Redesigning a nanobody against YgiN

The target is the bacterial quinol monooxygenase YgiN.

Target sequence: MVKFGLLVLLEAKPGKEAEAAAFLKSALPLVEAEPETTAWFGIQIGPSTFGIFDVFPDEAGRQAHLTGKVAAALMEKAADLFQGSPNIQQANVLASKLPK

Starting nanobody: EVQLVESGGGLVQPGGSLRLSCAASGVTGDIKPMGWFRQAPGKGREFVATHLDPSDYHRTNYADSVKGRFTISRDNAGNSVYLQMNSLRAEDTAVYYCLFIIPGEYNPYRLLAYWGQGTQVTVSS

Every structure and binding outcome described here comes from computation, with no experimental measurement behind it.

The first trial puts leucine in place of the nanobody's Arg59, which forms a salt bridge with target Glu36, and methionine in place of Leu99, which rests against target Met75. The result is a predicted loss. Leu59 meets target Ala64, but the bridge is gone and Met99 has no stable partner. Either substitution could be responsible.

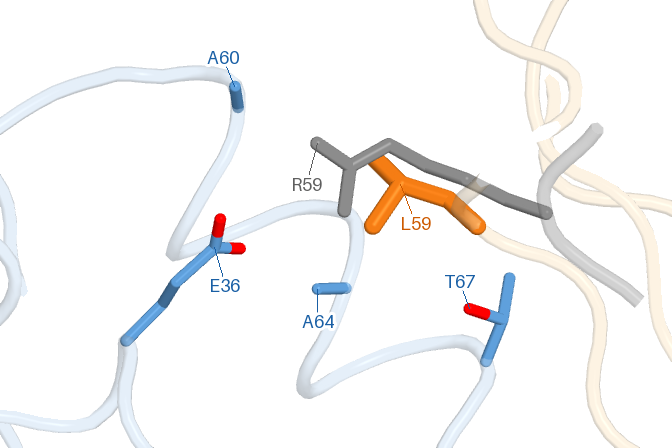
Leucine (orange) in place of Arg59 (gray), with target Glu36, Ala60, Ala64 and Thr67 in blue. The close-ups each come from a single predicted structure, whose polar contacts are dashed; the text counts only contacts that most of the models share.

In CDR3, glycine goes in place of Arg110, which hydrogen-bonds to target Asn87, and glutamine in place of Leu111, which nestles among target Leu66, Ile88 and Gln90. Predicted binding is far weaker. The variant cannot be placed reliably, perhaps because the loop is both more flexible and less hydrophobic.

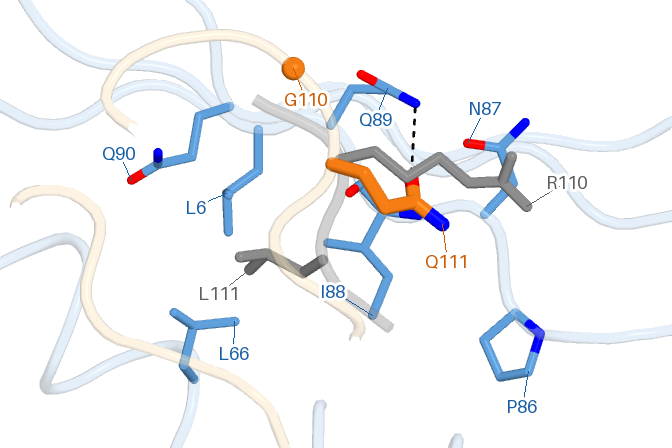
Glycine and glutamine in place of Arg110 and Leu111, near target Leu66, Asn87, Ile88 and Gln90.

Next come glutamine in place of Thr50, leucine in place of both Arg59 and Tyr109, and threonine in place of Arg110. The old side chains touch target Thr67, Glu36, Asn92 and Asn87, respectively. The set is predicted to be neutral and is dropped. In a shifted pose, Gln50 hydrogen-bonds to target Ala64 and Thr67, and Thr110 to target Gln89, possibly offsetting the lost contacts.

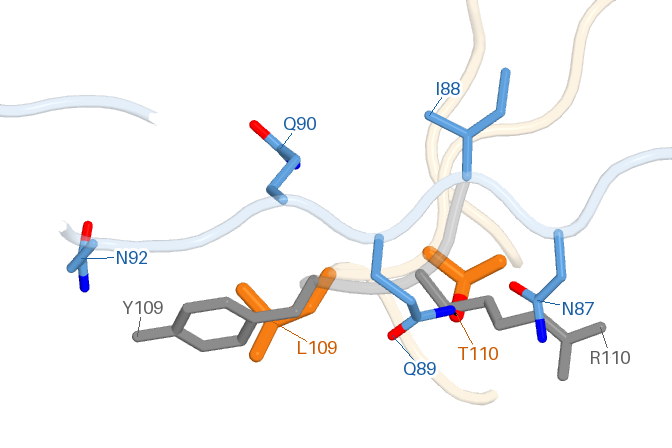
Leucine and threonine in place of Tyr109 and Arg110, beside target Asn87, Gln89 and Asn92.

Threonine in place of Pro54 alters a CDR2 residue with no consistent target contact. It is superior by the score and enters the parent sequence, on which later trials build. Thr54 has no consistent partner either, so contacts do not explain the gain.

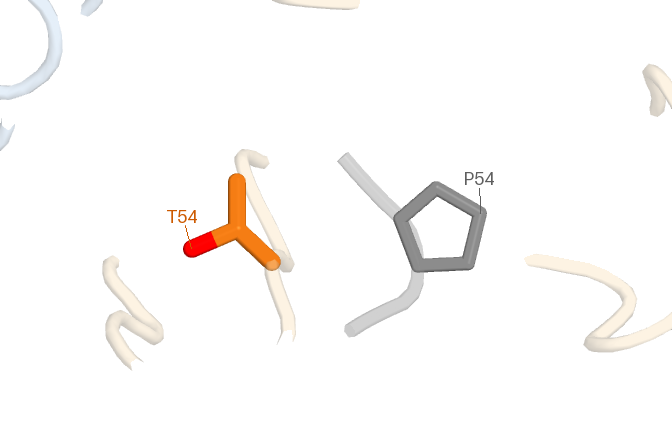
Threonine in place of Pro54, with the old binder overlaid on the new pose.

Aspartate then goes in place of Leu111, which lies against target Leu66, Ile88 and Gln90. This is computed to be highly unfavorable. Asp111 keeps the backbone hydrogen bond to Ile88 and adds a bond to Gln90, but loses Leu66. An extra hydrogen bond probably cannot pay for pulling a charge out of water into hydrophobic surroundings.

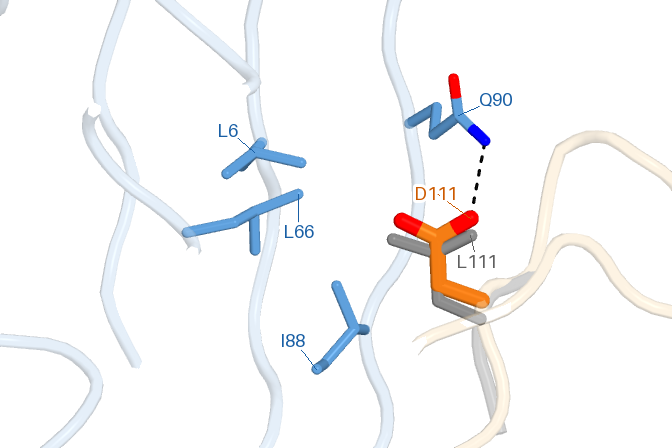
Aspartate in place of Leu111, among target Leu6, Leu66, Ile88 and Gln90.

Another trial places isoleucine in place of Leu99, beside target Met75, and arginine in place of Tyr109, which hydrogen-bonds to target Gln90 and Asn92. The pair is inferior by the score. Those contacts survive, but the tyrosine's packing against Gln90 disappears, as does the backbone bond from binder Pro108 to that residue. A looser fit along this target strand may be the cost.

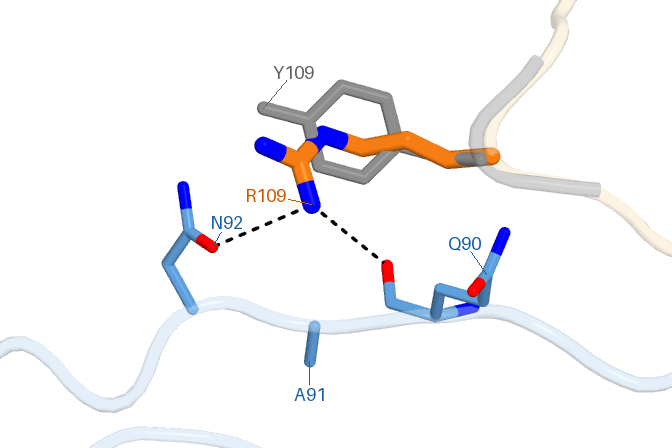
Arginine in place of Tyr109, beside target Gln90, Ala91 and Asn92.

Leucine in place of Pro33 in CDR1 comes with methionine in place of Leu52 in CDR2. Both old residues touch the target's helix at Thr67, with Pro33 also meeting Leu66 and Leu52 meeting Gln63. Predicted binding is stronger, and both substitutions are kept. The longer Met52 also reaches Leu66, while binder Lys32 gains bonds to target Glu59 and Gln90, and binder Tyr57 to target Ala64. The loops may sit more snugly on the helix.

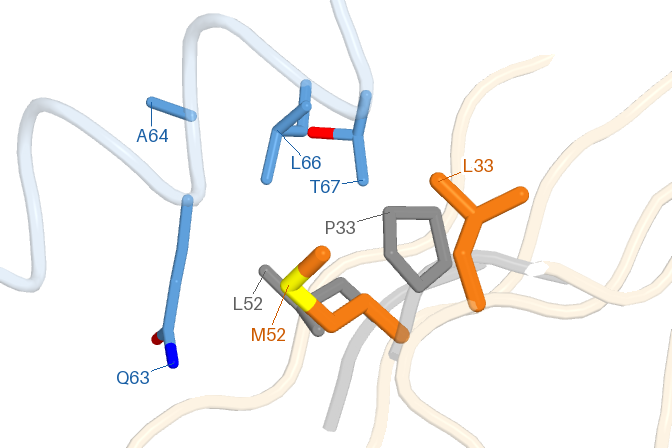
Leucine and methionine in place of Pro33 and Leu52, against target Gln63, Leu66 and Thr67.

Tryptophan is tried in place of Tyr57, which covers target Ala60, Gln63 and Ala64, along with lysine in place of Leu111, the neighbor of target Leu66 and Ile88. A large predicted loss follows. No trustworthy pose emerges. Charge at position 111 is again a plausible cause, though the bulky tryptophan may contribute.

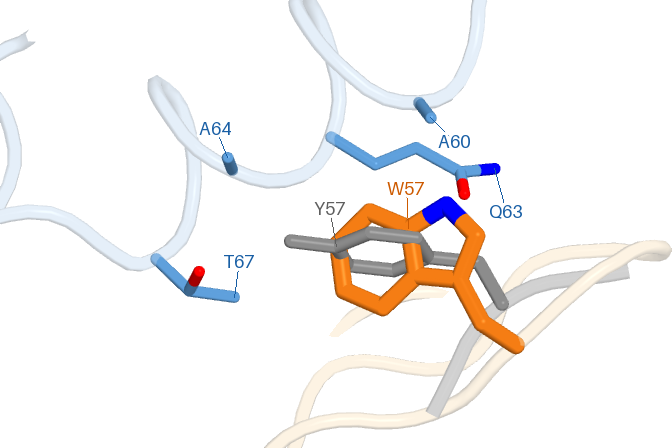
Tryptophan in place of Tyr57, overlaid on the earlier pose near target Ala60, Gln63, Ala64 and Thr67.

A CDR3 trial puts valine in place of both Leu99 and Arg110, serine in place of Tyr109 and tyrosine in place of Leu111. The originals contact target Leu66, Met75 and the strand from Asn87 to Asn92. The combination is predicted to be strongly deleterious. Backbone pairing at 109 and 111 persists, but Val99 only grazes Met75, Ser109 loses Asn92 and Tyr111 misses Leu66. Pairing alone appears insufficient without well-fitting side chains.

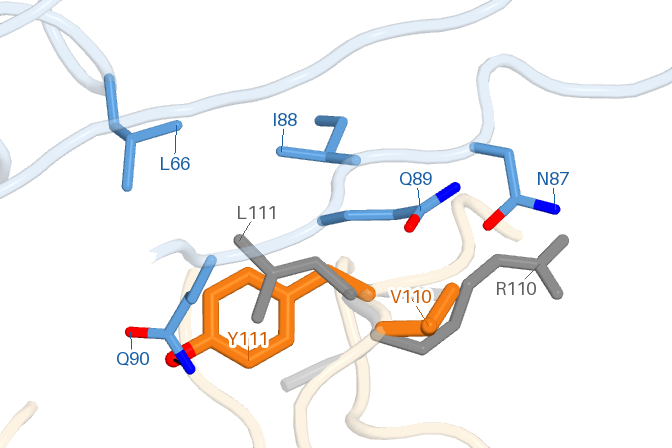
Valine and tyrosine in place of Arg110 and Leu111, near target Leu66 and Asn87 through Gln90.

Proline returns in place of Leu33, which touches target Leu66 and Thr67, while asparagine goes in place of Arg59, the partner of target Glu36 and Ala64. Predicted binding is about unchanged, and the parent sequence stays. Pro33 keeps both contacts and Asn59 holds none, suggesting that neither leucine at 33 nor the Glu36 salt bridge is essential.

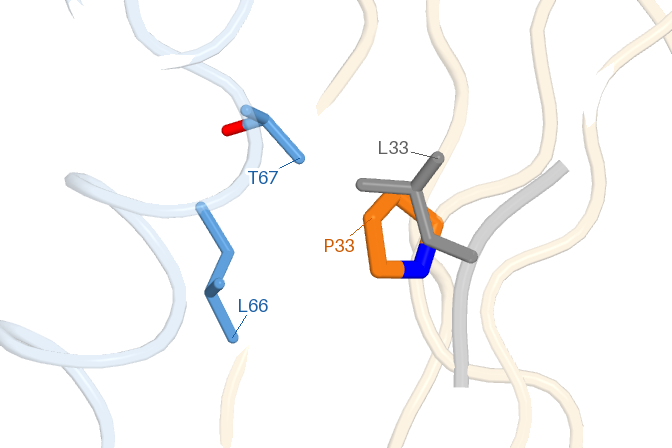
Proline in place of Leu33, against target Leu66 and Thr67.

The next trial has serine in place of Lys32, histidine in place of Tyr57, threonine in place of Arg110 and asparagine in place of Leu111. Together the old residues span the target's helix from Glu59 to Leu66 and its strand from Asn87 to Gln90. The variant is computed to be unfavorable. Ser32 and His57 disengage, and Asn111 holds target Ile88 but not Leu66 or Gln90. The cost may be spread over both surfaces.

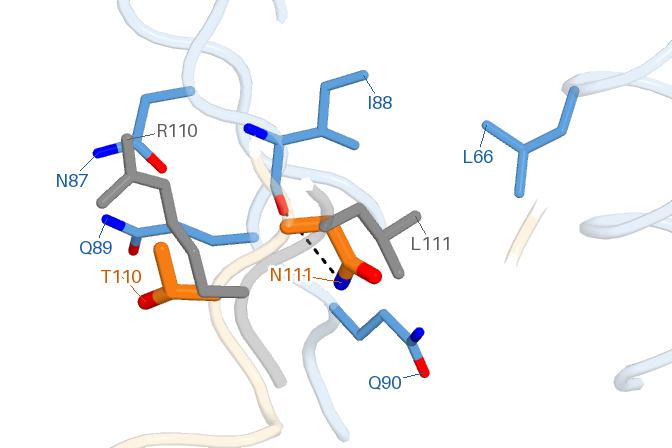
Threonine and asparagine in place of Arg110 and Leu111, near target Leu66 and Asn87 through Gln90.

Tyrosine goes in place of Lys32, which bonds to target Glu59 and Gln90, and threonine in place of Leu111, which contacts target Leu66, Ile88 and Gln90. By the score, this is far inferior. Both newcomers lean on Gln90, but the Glu59 salt bridge and the packing with Leu66 and Ile88 vanish. Threonine is probably too short and polar to stand in for leucine.

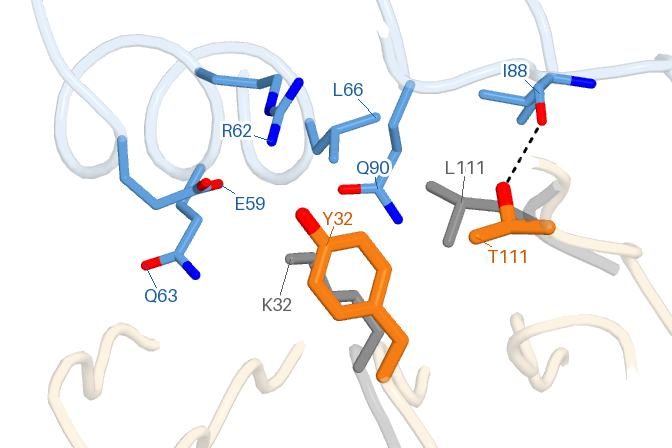
Tyrosine and threonine in place of Lys32 and Leu111, near target Glu59, Leu66, Ile88 and Gln90.

Glutamate in place of Pro108 changes a residue whose backbone hydrogen-bonds to target Gln90. The substitution is predicted to be neutral and is not retained. Glu108 makes the same bond, which presumably depends little on the side chain.

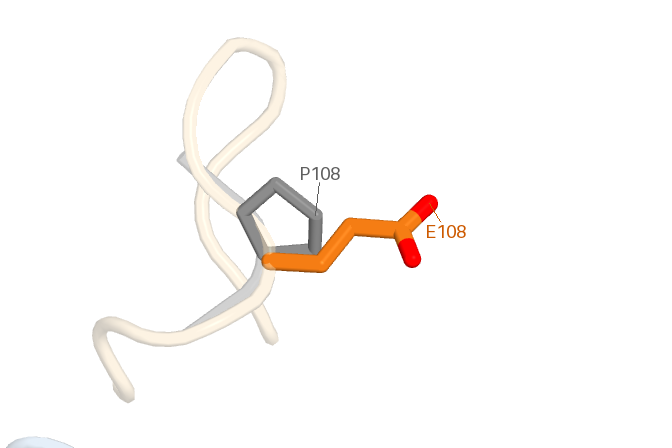
Glutamate in place of the nanobody's Pro108.

Leucine returns in place of Met52, which touches target Gln63, Leu66 and Thr67, with isoleucine in place of Arg110, the partner of target Asn87. Predicted binding is weaker. Leu52 falls short of Leu66, Ile110 loses Asn87, and the Lys32 and Tyr57 bonds that the binder gained alongside Met52 disappear. This hints that methionine helps seat the loops, although its effect is not isolated.

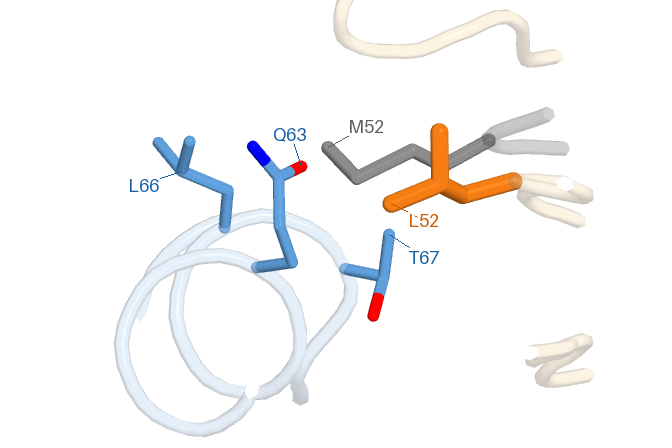
Leucine in place of Met52, beside target Gln63, Leu66 and Thr67.

In CDR3, aspartate goes in place of Gly104, which has no lasting target contact, and isoleucine in place of Ala113, which just brushes target Met75 and Ser85. The pair brings a predicted gain and joins the parent sequence. Ile113 fits against target Met75, Ser85, Pro86 and Ile88. Filling this largely hydrophobic patch is the likely benefit, though Asp104, still without a partner, could act indirectly.

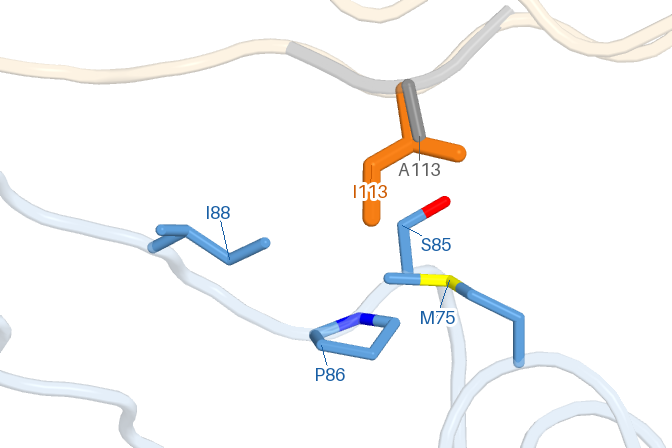
Isoleucine in place of Ala113, among target Met75, Ser85, Pro86 and Ile88.

Leucine then goes in place of both Lys32 and Arg110, tyrosine in place of Asp56 and arginine in place of His58. Lys32 bonds to target Glu59 and Gln90, Arg110 now only skims the target strand, and the other two lack steady contacts. The set is predicted to be beneficial and is carried forward. Tyr56 lies against Glu59 and binder Thr54 meets target Gln63, while the leucines touch only lightly and Arg58 stays unengaged. New CDR2 packing may outweigh losing the lysine's bonds and Met52's contact with target Leu66.

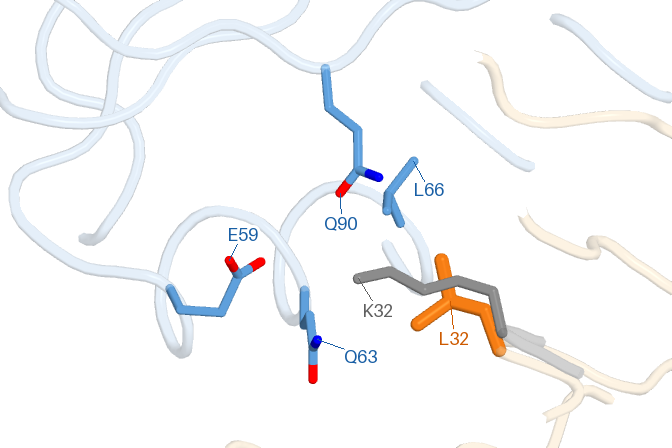
Leucine in place of Lys32, near target Glu59, Gln63, Leu66 and Gln90.

Lysine is tried in place of Ile113, which sits among target Met75, Ser85, Pro86 and Ile88. The predicted loss is large. The nanobody adopts a different pose, with Lys113 hydrogen-bonding to the backbone of target Thr67, probably because the original patch accommodates charge poorly.

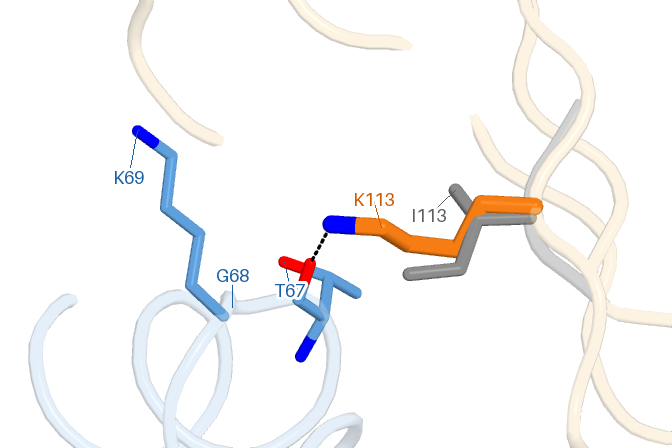
Lysine in place of Ile113 near target Thr67, Gly68 and Lys69, with the old binder overlaid on the new pose.

The best design, far superior to the start by the score, carries Leu32, Leu33, Met52, Thr54, Tyr56, Arg58, Asp104, Leu110 and Ile113.

Final nanobody: EVQLVESGGGLVQPGGSLRLSCAASGVTGDILLMGWFRQAPGKGREFVATHMDTSYYRRTNYADSVKGRFTISRDNAGNSVYLQMNSLRAEDTAVYYCLFIIPDEYNPYLLLIYWGQGTQVTVSS

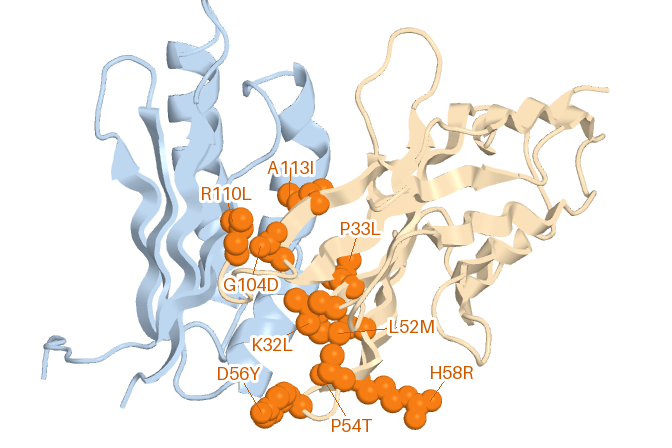
The final complex, with the target pale blue, the nanobody pale orange and changed side chains as orange spheres.

The predictions favor a CDR3 that pairs its backbone with target Ile88 and Gln90 and sets aliphatic side chains alongside: leucine at 111 toward target Leu66, and isoleucine at 113 toward target Met75. The binder's aromatic Phe37, Phe47 and Trp115, never varied, cover target Ala72, Met75 and Glu76. Along the target helix from Glu59 to Thr67, the favored CDR2 offers flexible methionine at 52, hydrogen-bonding threonine at 54 and tyrosine rings at 56 and 57.

Salt bridges from binder positions 32 and 59 appear dispensable, and 108 and 110 tolerate some change. Leu99 is prudent to keep, although it was never replaced alone. Above all, the predictions argue against charged, polar or bulky replacements for Leu111, and against lysine at 113.